Recognition of RaiA by a nanobody

The surface covered by this nanobody spanned several strands and a neighbouring helix of RaiA, a ribosome-associated translation inhibitor from Flavobacteriaceae. All structures and binding effects described here were inferred by computation, and none was observed experimentally.

Target sequence: MEAIFEFVQLDKSENLESFTQKKLNKLENKYNWIVRANVFFKRDENQKPDGYICEIKLSVPGPEIFAQSNENSFEAAIAQTVSDLERQCSKRKAKMTSH

Starting nanobody, numbered sequentially along the chain: EVQLVESGGGLVQPGGSLRLSCAASGSTSNIRFKAWYRQAPGKGRELVAGILRRGSEHYADSVKGRFTISRDNAKNTLYLQMNSLRPEDTAVYYCAFGEKGYPDEDDFKYWGQGTLVTVSS

Here is the predicted structure of the unmutated complex.
Amino acid sequence: MEAIFEFVQLDKSENLESFTQKKLNKLENKYNWIVRANVFFKRDENQKPDGYICEIKLSVPGPEIFAQSNENSFEAAIAQTVSDLERQCSKRKAKMTSH
Amino acid sequence: EVQLVESGGGLVQPGGSLRLSCAASGSTSNIRFKAWYRQAPGKGRELVAGILRRGSEHYADSVKGRFTISRDNAKNTLYLQMNSLRPEDTAVYYCAFGEKGYPDEDDFKYWGQGTLVTVSS
Repeated sequence: MEAIFEFVQLDKSENLESFTQKKLNKLENKYNWIVRANVFFKRDENQKPDGYICEIKLSVPGPEIFAQSNENSFEAAIAQTVSDLERQCSKRKAKMTSH
Repeated sequence: EVQLVESGGGLVQPGGSLRLSCAASGSTSNIRFKAWYRQAPGKGRELVAGILRRGSEHYADSVKGRFTISRDNAKNTLYLQMNSLRPEDTAVYYCAFGEKGYPDEDDFKYWGQGTLVTVSS
């Protein structure tokens, strides 16, 4: 799946991009109707030890699906955000396959 | 416990403006997402706009460029500025606060009673 990354006032990290991309590809394998992901990383120094923020917006049929997490590492924020997206995708898929 | 009270609804002509307010009482320290929903007669409730604790804003496509969500943390109040109103914006508007970082209508913990907005010539 195409993923567009933005590091808000942060240096780019190929490791974070790769980590996120792998999770998003796994999500697309389950929900092949996802068109694109916009991924945002932000650091809020006032929230230590937390303040590692990940937000992901999915372009999908119907209303946009999105989630944001604030954790004590970017990897934790990515994992939580993708988990929250999958919950929403599962609900959307159930509505599509209703007979 | 959080209590939400909406105000600012009313009758307005197409092209007009309204500003909705949602006053919150109680502790909002666990609230991660604040939103406006609307429900038109005979239709399901839909997300209009939301704001995440860290300030990221989301809008339904049908209201982008016309509506602006904002908040005043000192007053514990959420706002919706609605400009260029159309007859299809007619609905009961609800304020909702949730403890998750995404809109999940089943998991919003707090809802207001709603305020009616009618757009008609």

On the target's strands, Phe66 was met by the binder's Phe33, Leu47, His58 and Pro103, while CDR2 lay over Ile53, Glu55 and Gln68. In CDR3, Gly101 formed a backbone hydrogen bond with the target's Gln68, and Asp104, Asp106 and Asp107 faced Arg87 and Lys91 on the helix. Each variant was made from, and compared with, the best design so far, called the template.

Leu52Arg + Ser56Gln + His58Tyr was expected to weaken binding greatly. In the template, these CDR2 residues lay against the target's Gln68, Glu55 and Phe66, respectively. All became larger, which may have crowded the strands, but the variant could not be placed reliably and no single edit could be blamed.

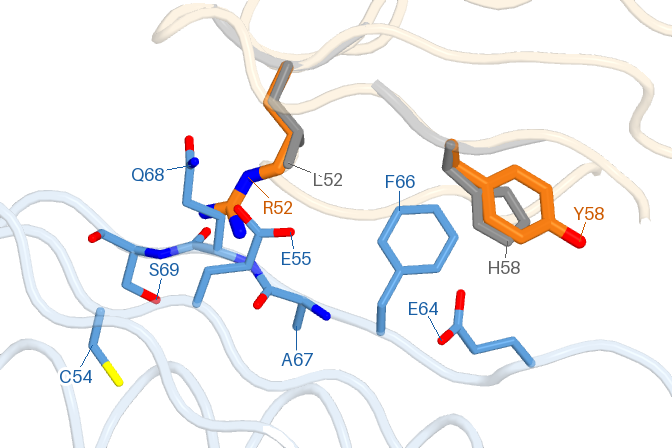
His58Tyr and Leu52Arg laid onto the template's pose near Glu55, Phe66 and Gln68, with old side chains gray, new ones orange and target residues blue. Each close-up shows one of several predicted models, with close polar atoms joined by dashes; only those that persist from model to model count as bonds in the text.

Arg54Phe pushed predicted binding sharply upward. The CDR2 arginine had formed a salt bridge with the target's Asp44 and a hydrogen bond with Gln47. Phenylalanine gave these up but still packed against Gln47, Ile53 and Gln68, reached Asn70, and hydrogen-bonded through its backbone to Lys42 and Gln68. The binder's Leu52 also gained contact with Glu55. Removing a positive charge near the target's Lys42 may have helped. This variant became the template.

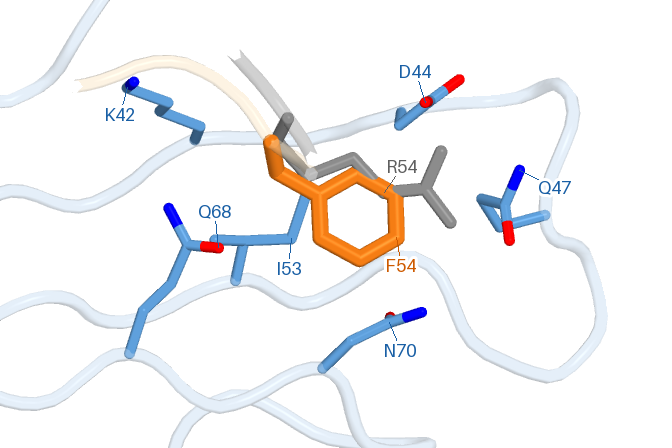
Arg54Phe beside the target's Lys42, Asp44, Gln47, Ile53 and Gln68.

Taken together, Ser56Gln + Tyr102Val + Asp106Ala appeared in the model to disfavor binding strongly. Gln56 touched the target's Glu55 without the serine's hydrogen bond. Val102 stayed against Ala67 and Asp84 but lost Arg87 and Gln88, and Ala106 could not replace the salt bridge to Lys91. The binder's Phe54 also lost its hold on Lys42 and Gln68. Any of these losses could have contributed.

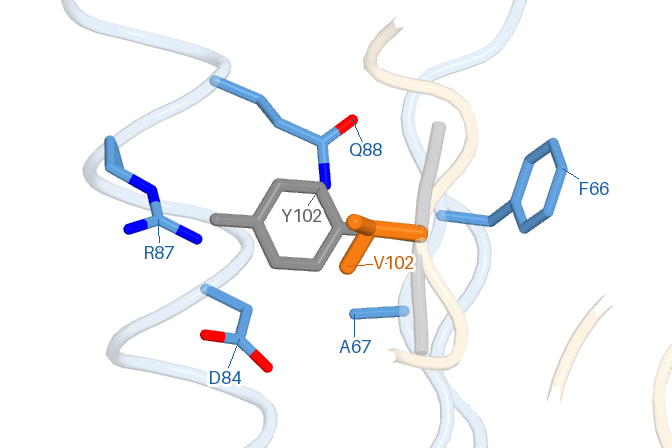
Tyr102Val beside the target's Ala67, Asp84, Arg87 and Gln88.

Carrying Arg32Lys + Ser56Tyr + Asp104Trp, the binder was predicted to attach far less firmly. Arg32 in CDR1 had only grazed the target's Asn70, but Ser56 had hydrogen-bonded to Glu55, and Asp104 had paired with Arg87 and Lys91. Large rings in place of these small polar groups were a plausible cause, although no dependable structure emerged to confirm it.

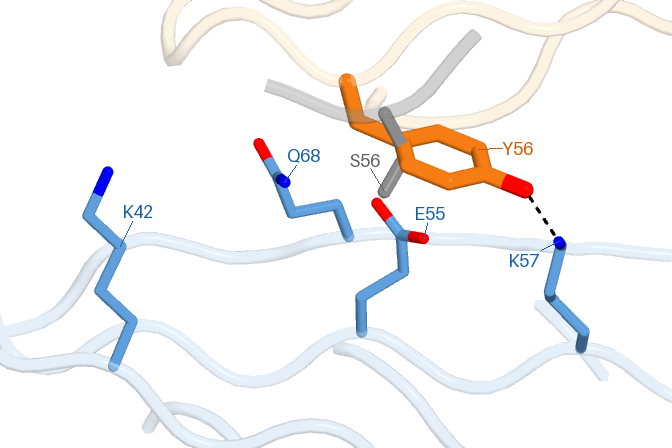
Ser56Tyr near the target's Lys42, Glu55, Lys57 and Gln68.

Leu52Arg + Phe54Leu + Pro103Leu was expected to weaken binding severely. The edits put a charge where Leu52 had packed on the target's Glu55, Phe66 and Gln68, removed the ring over Ile53, and replaced the rigid proline against Phe66. The binding mode became uncertain. Arg52 had now appeared in two poor variants, though never alone.

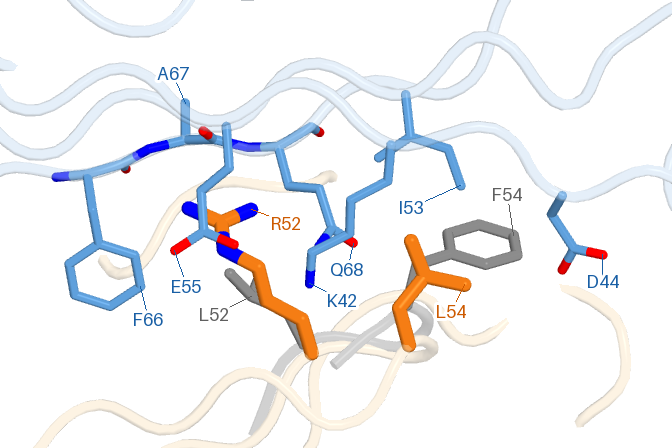
Phe54Leu and Leu52Arg laid onto the template's pose near the target's Ile53, Glu55, Phe66 and Gln68.

Tyr102Thr moved predicted binding upward. The smaller CDR3 side chain still packed against the target's Ala67 and Asp84, while giving up contact with Gln88 and a hydrogen bond to Arg87. In exchange, the binder's Asp107 regained a salt bridge with Arg87 and Asp104 packed against Lys91, suggesting that the acidic loop had settled better on the helix. The edit was carried into the template.

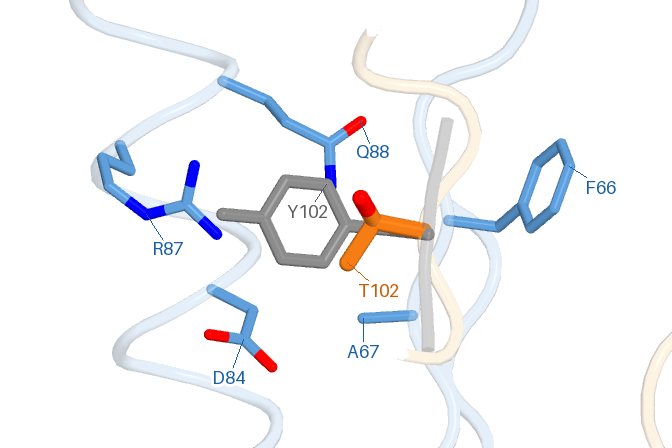
Tyr102Thr beside the target's Ala67, Asp84, Arg87 and Gln88.

Taken on its own, Leu52Phe appeared to disfavor modelled binding. The ring kept the leucine's contacts with the target's Glu55, Phe66 and Gln68 and added Ala67. However, the binder's Phe54 came away from Gln68 and Thr102 from Ala67, so in this setting the extra bulk may have displaced nearby residues.

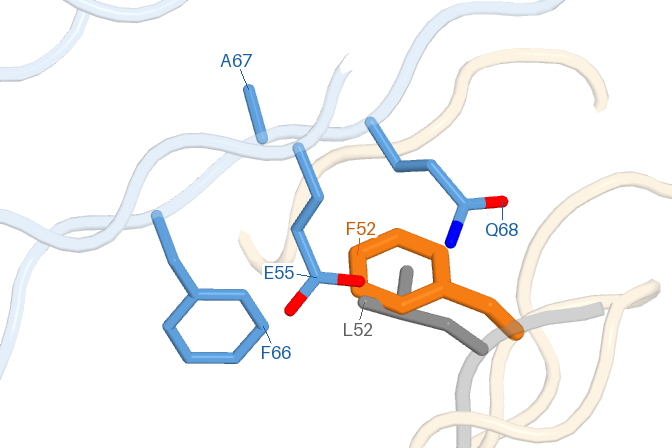
Leu52Phe against the target's Glu55, Phe66, Ala67 and Gln68.

Carrying Glu57Thr, the binder was predicted to attach with about equal firmness. This CDR2 glutamate had no lasting contact with the target, and threonine merely brushed the target's Lys57. A position so peripheral probably had little to contribute, and the template kept its glutamate.

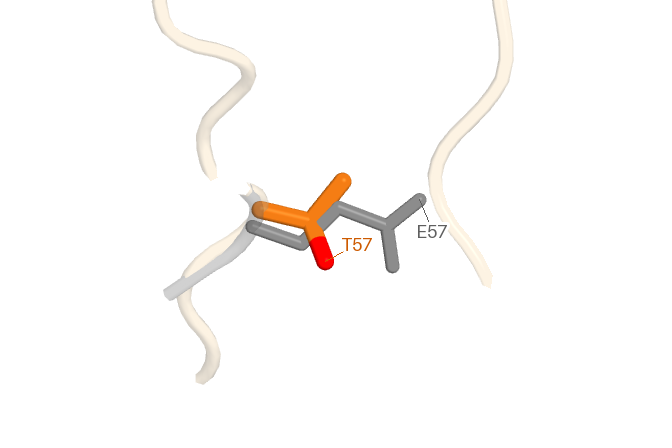
Glu57Thr, with no target residue close enough to be drawn.

His58Tyr was expected to leave binding much as it was. Both rings packed against the target's Lys57 and Phe66, and a hydrogen bond to Glu64 was traded for one to Glu55. Either polar aromatic residue seemed able to fill this CDR2 site, and histidine was retained.

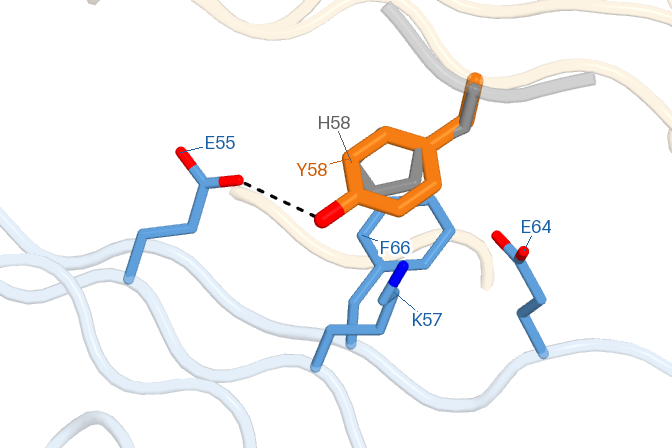
His58Tyr among the target's Glu55, Lys57, Glu64 and Phe66.

Gly101Leu drove predicted binding steeply downward. The backbone hydrogen bond to the target's Gln68 survived and the new side chain packed on that residue, but the binder's Leu52 lost contact with Glu55. Glycine allows close approach and unusual backbone angles, and leucine may have compromised either.

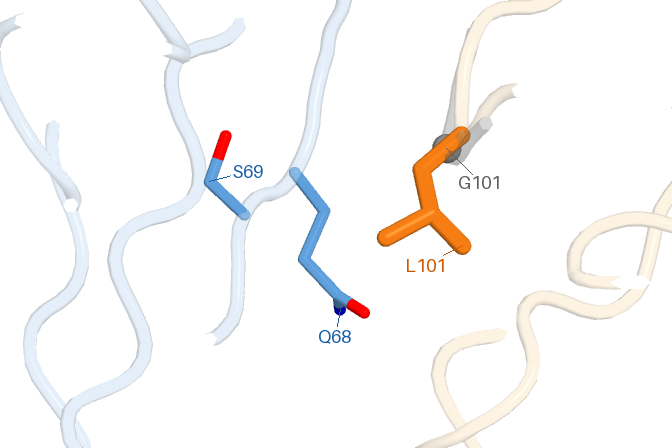
Gly101Leu beside the target's Gln68 and Ser69.

By itself, Gly101Met appeared to disfavor computed binding strongly. Methionine preserved the backbone bond and lay against the target's Gln68 and Ser69, yet the binder's Leu52 again parted from Glu55. Since an unbranched chain fared as poorly as leucine, branching was unlikely to be the problem.

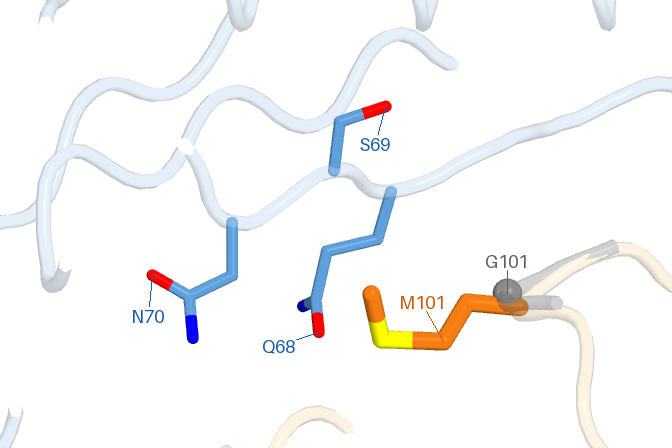
Gly101Met beside the target's Gln68, Ser69 and Asn70.

Carrying Arg32Lys + Leu52Phe + Phe54Glu, the binder was predicted to attach more firmly. Glu54 still packed on the target's Ile53, and it formed a salt bridge with Lys42 and a hydrogen bond with Gln68, despite lying near the like-charged Glu55. The binder's Ser56 also bonded to Lys42, while Thr102 left Ala67. Phe52 covered the same residues as leucine, and Lys32 lost the arginine's faint contacts. Because Leu52Phe alone had been unfavorable, the polar network around Glu54 was a plausible source of the gain, though that edit was never isolated. All three edits entered the template.

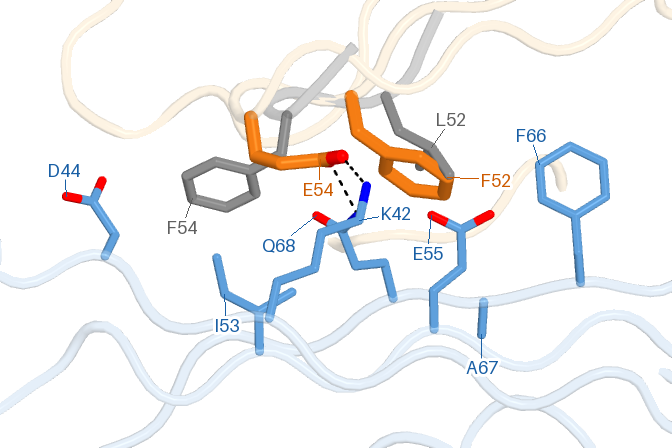
Phe54Glu and Leu52Phe beside the target's Lys42, Ile53, Glu55, Phe66 and Gln68.

Gly101Arg was expected to weaken binding. Arginine kept the backbone bond to the target's Gln68 and added packing and further hydrogen bonding there. Meanwhile, Lys42 lost its packing with the binder's Glu54 and its bond to Ser56. As before, a side chain at this CDR3 position seemed to unsettle CDR2.

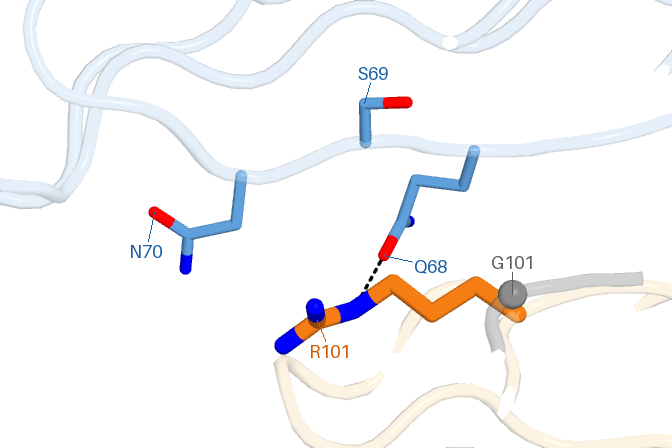
Gly101Arg beside the target's Gln68, Ser69 and Asn70.

Thr102Tyr moved predicted binding essentially nowhere. Threonine now touched only the target's Asp84, whereas the restored tyrosine also reached Ala67, Arg87 and Gln88 and hydrogen-bonded to Arg87. The binder's Lys100 no longer lay close to the like-charged Arg87. The contacts did not explain why this brought no gain, but threonine's earlier advantage apparently depended on the surrounding sequence. Thr102 stayed in the template.

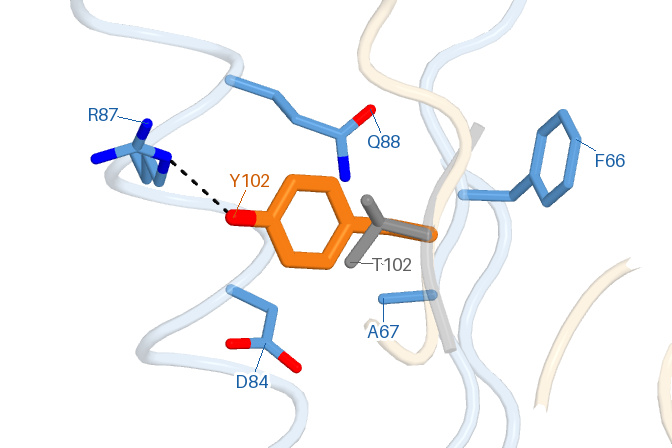
Thr102Tyr beside the target's Ala67, Asp84, Arg87 and Gln88.

Considered alone, Gly101Pro appeared to disfavor predicted binding. Proline packed on the target's Gln68 and the backbone bond persisted, but the binder's Glu54 stopped packing against Lys42. Even this compact residue fell short of glycine, consistent with a need for space or backbone freedom.

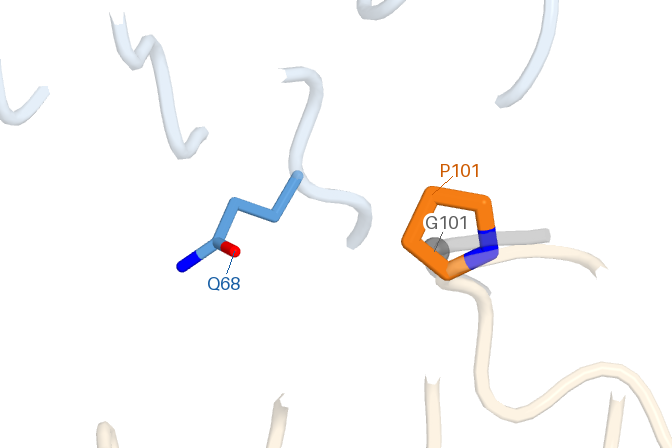
Gly101Pro beside the target's Gln68.

Carrying Ser56Gly, the binder was predicted to attach less firmly. Removing the hydroxyl abolished hydrogen bonds to the target's Lys42 and Glu55. The binder's Glu54 also exchanged its salt bridge with Lys42 for a backbone hydrogen bond, and shifted toward Gln47 and the like-charged Asp44. The serine therefore seemed to organize this polar patch as well as bond to it.

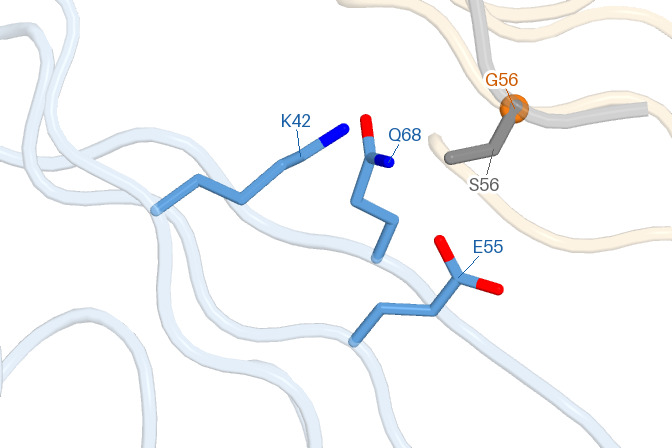
Ser56Gly near the target's Lys42, Glu55 and Gln68.

Pro103Thr was expected to weaken binding markedly. Threonine still packed on the target's Phe66, and it added a backbone hydrogen bond there and a hydrogen bond to Gln88. In CDR2, however, Ser56 lost its bond to Glu55 and Glu54 its packing on Lys42. Proline may have held CDR3 in a shape that let both loops fit at once.

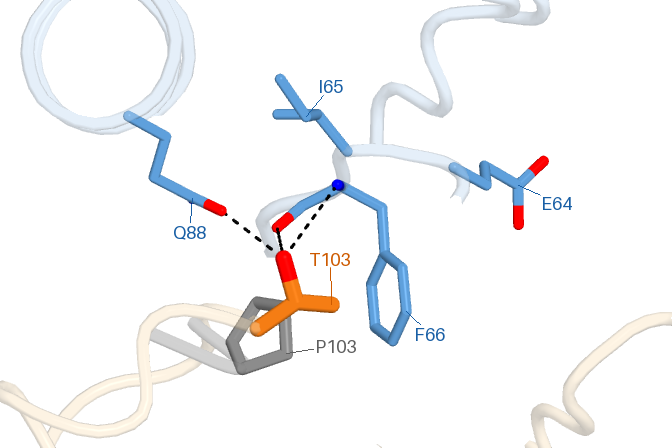
Pro103Thr near the target's Glu64, Ile65, Phe66 and Gln88.

Phe33Tyr + Phe52Ile + Asp107Lys pushed predicted binding far downward. The edits altered two rings that had packed on the target's Phe66 and reversed a charge that had paired with Arg87. Repulsion and poorer packing were both plausible, but without a trustworthy model of the complex they could not be separated.

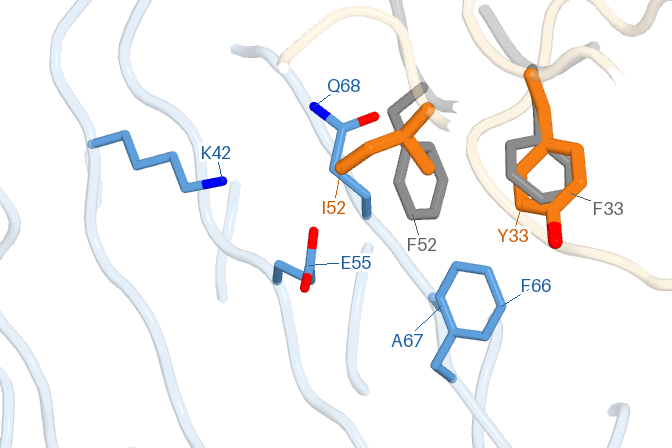
Phe52Ile and Phe33Tyr near the target's Glu55, Phe66, Ala67 and Gln68.

Taken as a set, Phe33Gly + Gly101Tyr + Asp104Ala appeared in the calculations to disfavor binding heavily. It removed a ring from the target's Phe66, introduced bulk beside Gln68, and deleted a carboxylate that had paired with Lys91. No convincing binding mode was found. The result agreed with the other replacements of Gly101, although the accompanying edits could also have been responsible.

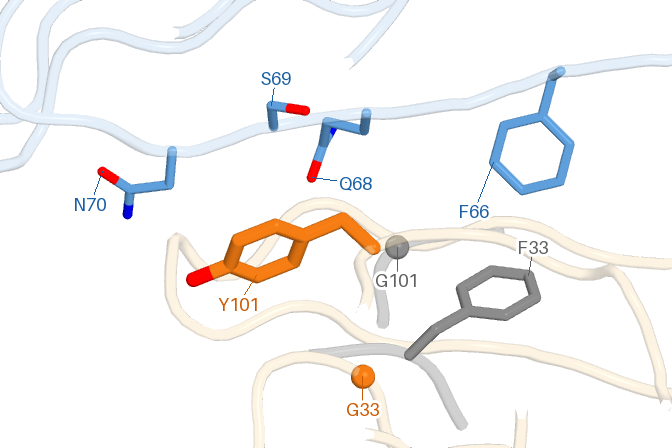
Gly101Tyr and Phe33Gly near the target's Phe66, Gln68, Ser69 and Asn70.

The best design overall differed from the start by Arg32Lys + Leu52Phe + Arg54Glu + Tyr102Thr. Its interface was modelled with confidence, and it was predicted to bind far better than the starting nanobody.

Final sequence: EVQLVESGGGLVQPGGSLRLSCAASGSTSNIKFKAWYRQAPGKGRELVAGIFREGSEHYADSVKGRFTISRDNAKNTLYLQMNSLRPEDTAVYYCAFGEKGTPDEDDFKYWGQGTLVTVSS

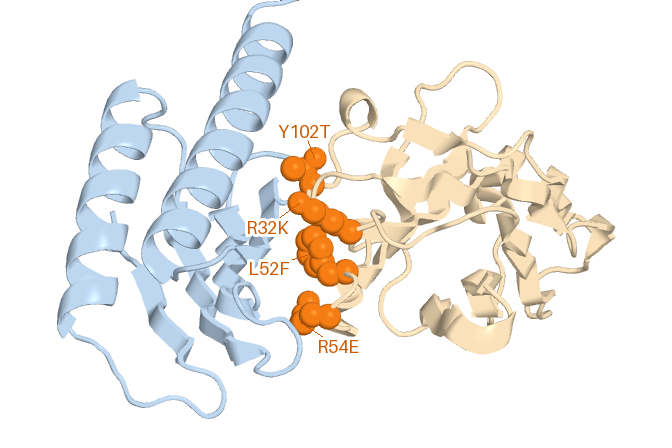
The whole final complex, with the target pale blue, the binder pale orange and side chains that differ from the start as orange spheres.

On the strands, the predictions favored a binder that surrounded the target's Phe66 with nonpolar and aromatic side chains, supplied here by Phe33, Leu47, Phe52, His58 and Pro103. Tyrosine served equally at binder position 58, while Phe52 was favored only in the company of Glu54 and Lys32. Near the target's Lys42 and Glu55, they favored a small hydrogen-bonding serine at binder position 56, with phenylalanine or, in that same combination, glutamate preferred to arginine at 54.

In CDR3, the predictions favored glycine at 101 against the target's Gln68 and proline at 103, with threonine or tyrosine between them. Aspartates at 104, 106 and 107 complemented the target's Arg87 and Lys91, although they were only ever replaced alongside other edits. The changes to avoid were a side chain at 101, loss of the proline or of the Ser56 hydroxyl and, less certainly, arginine at 52 or loss of negative charge facing the helix. Added contacts often brought no predicted benefit when they came at the expense of contacts elsewhere in the interface.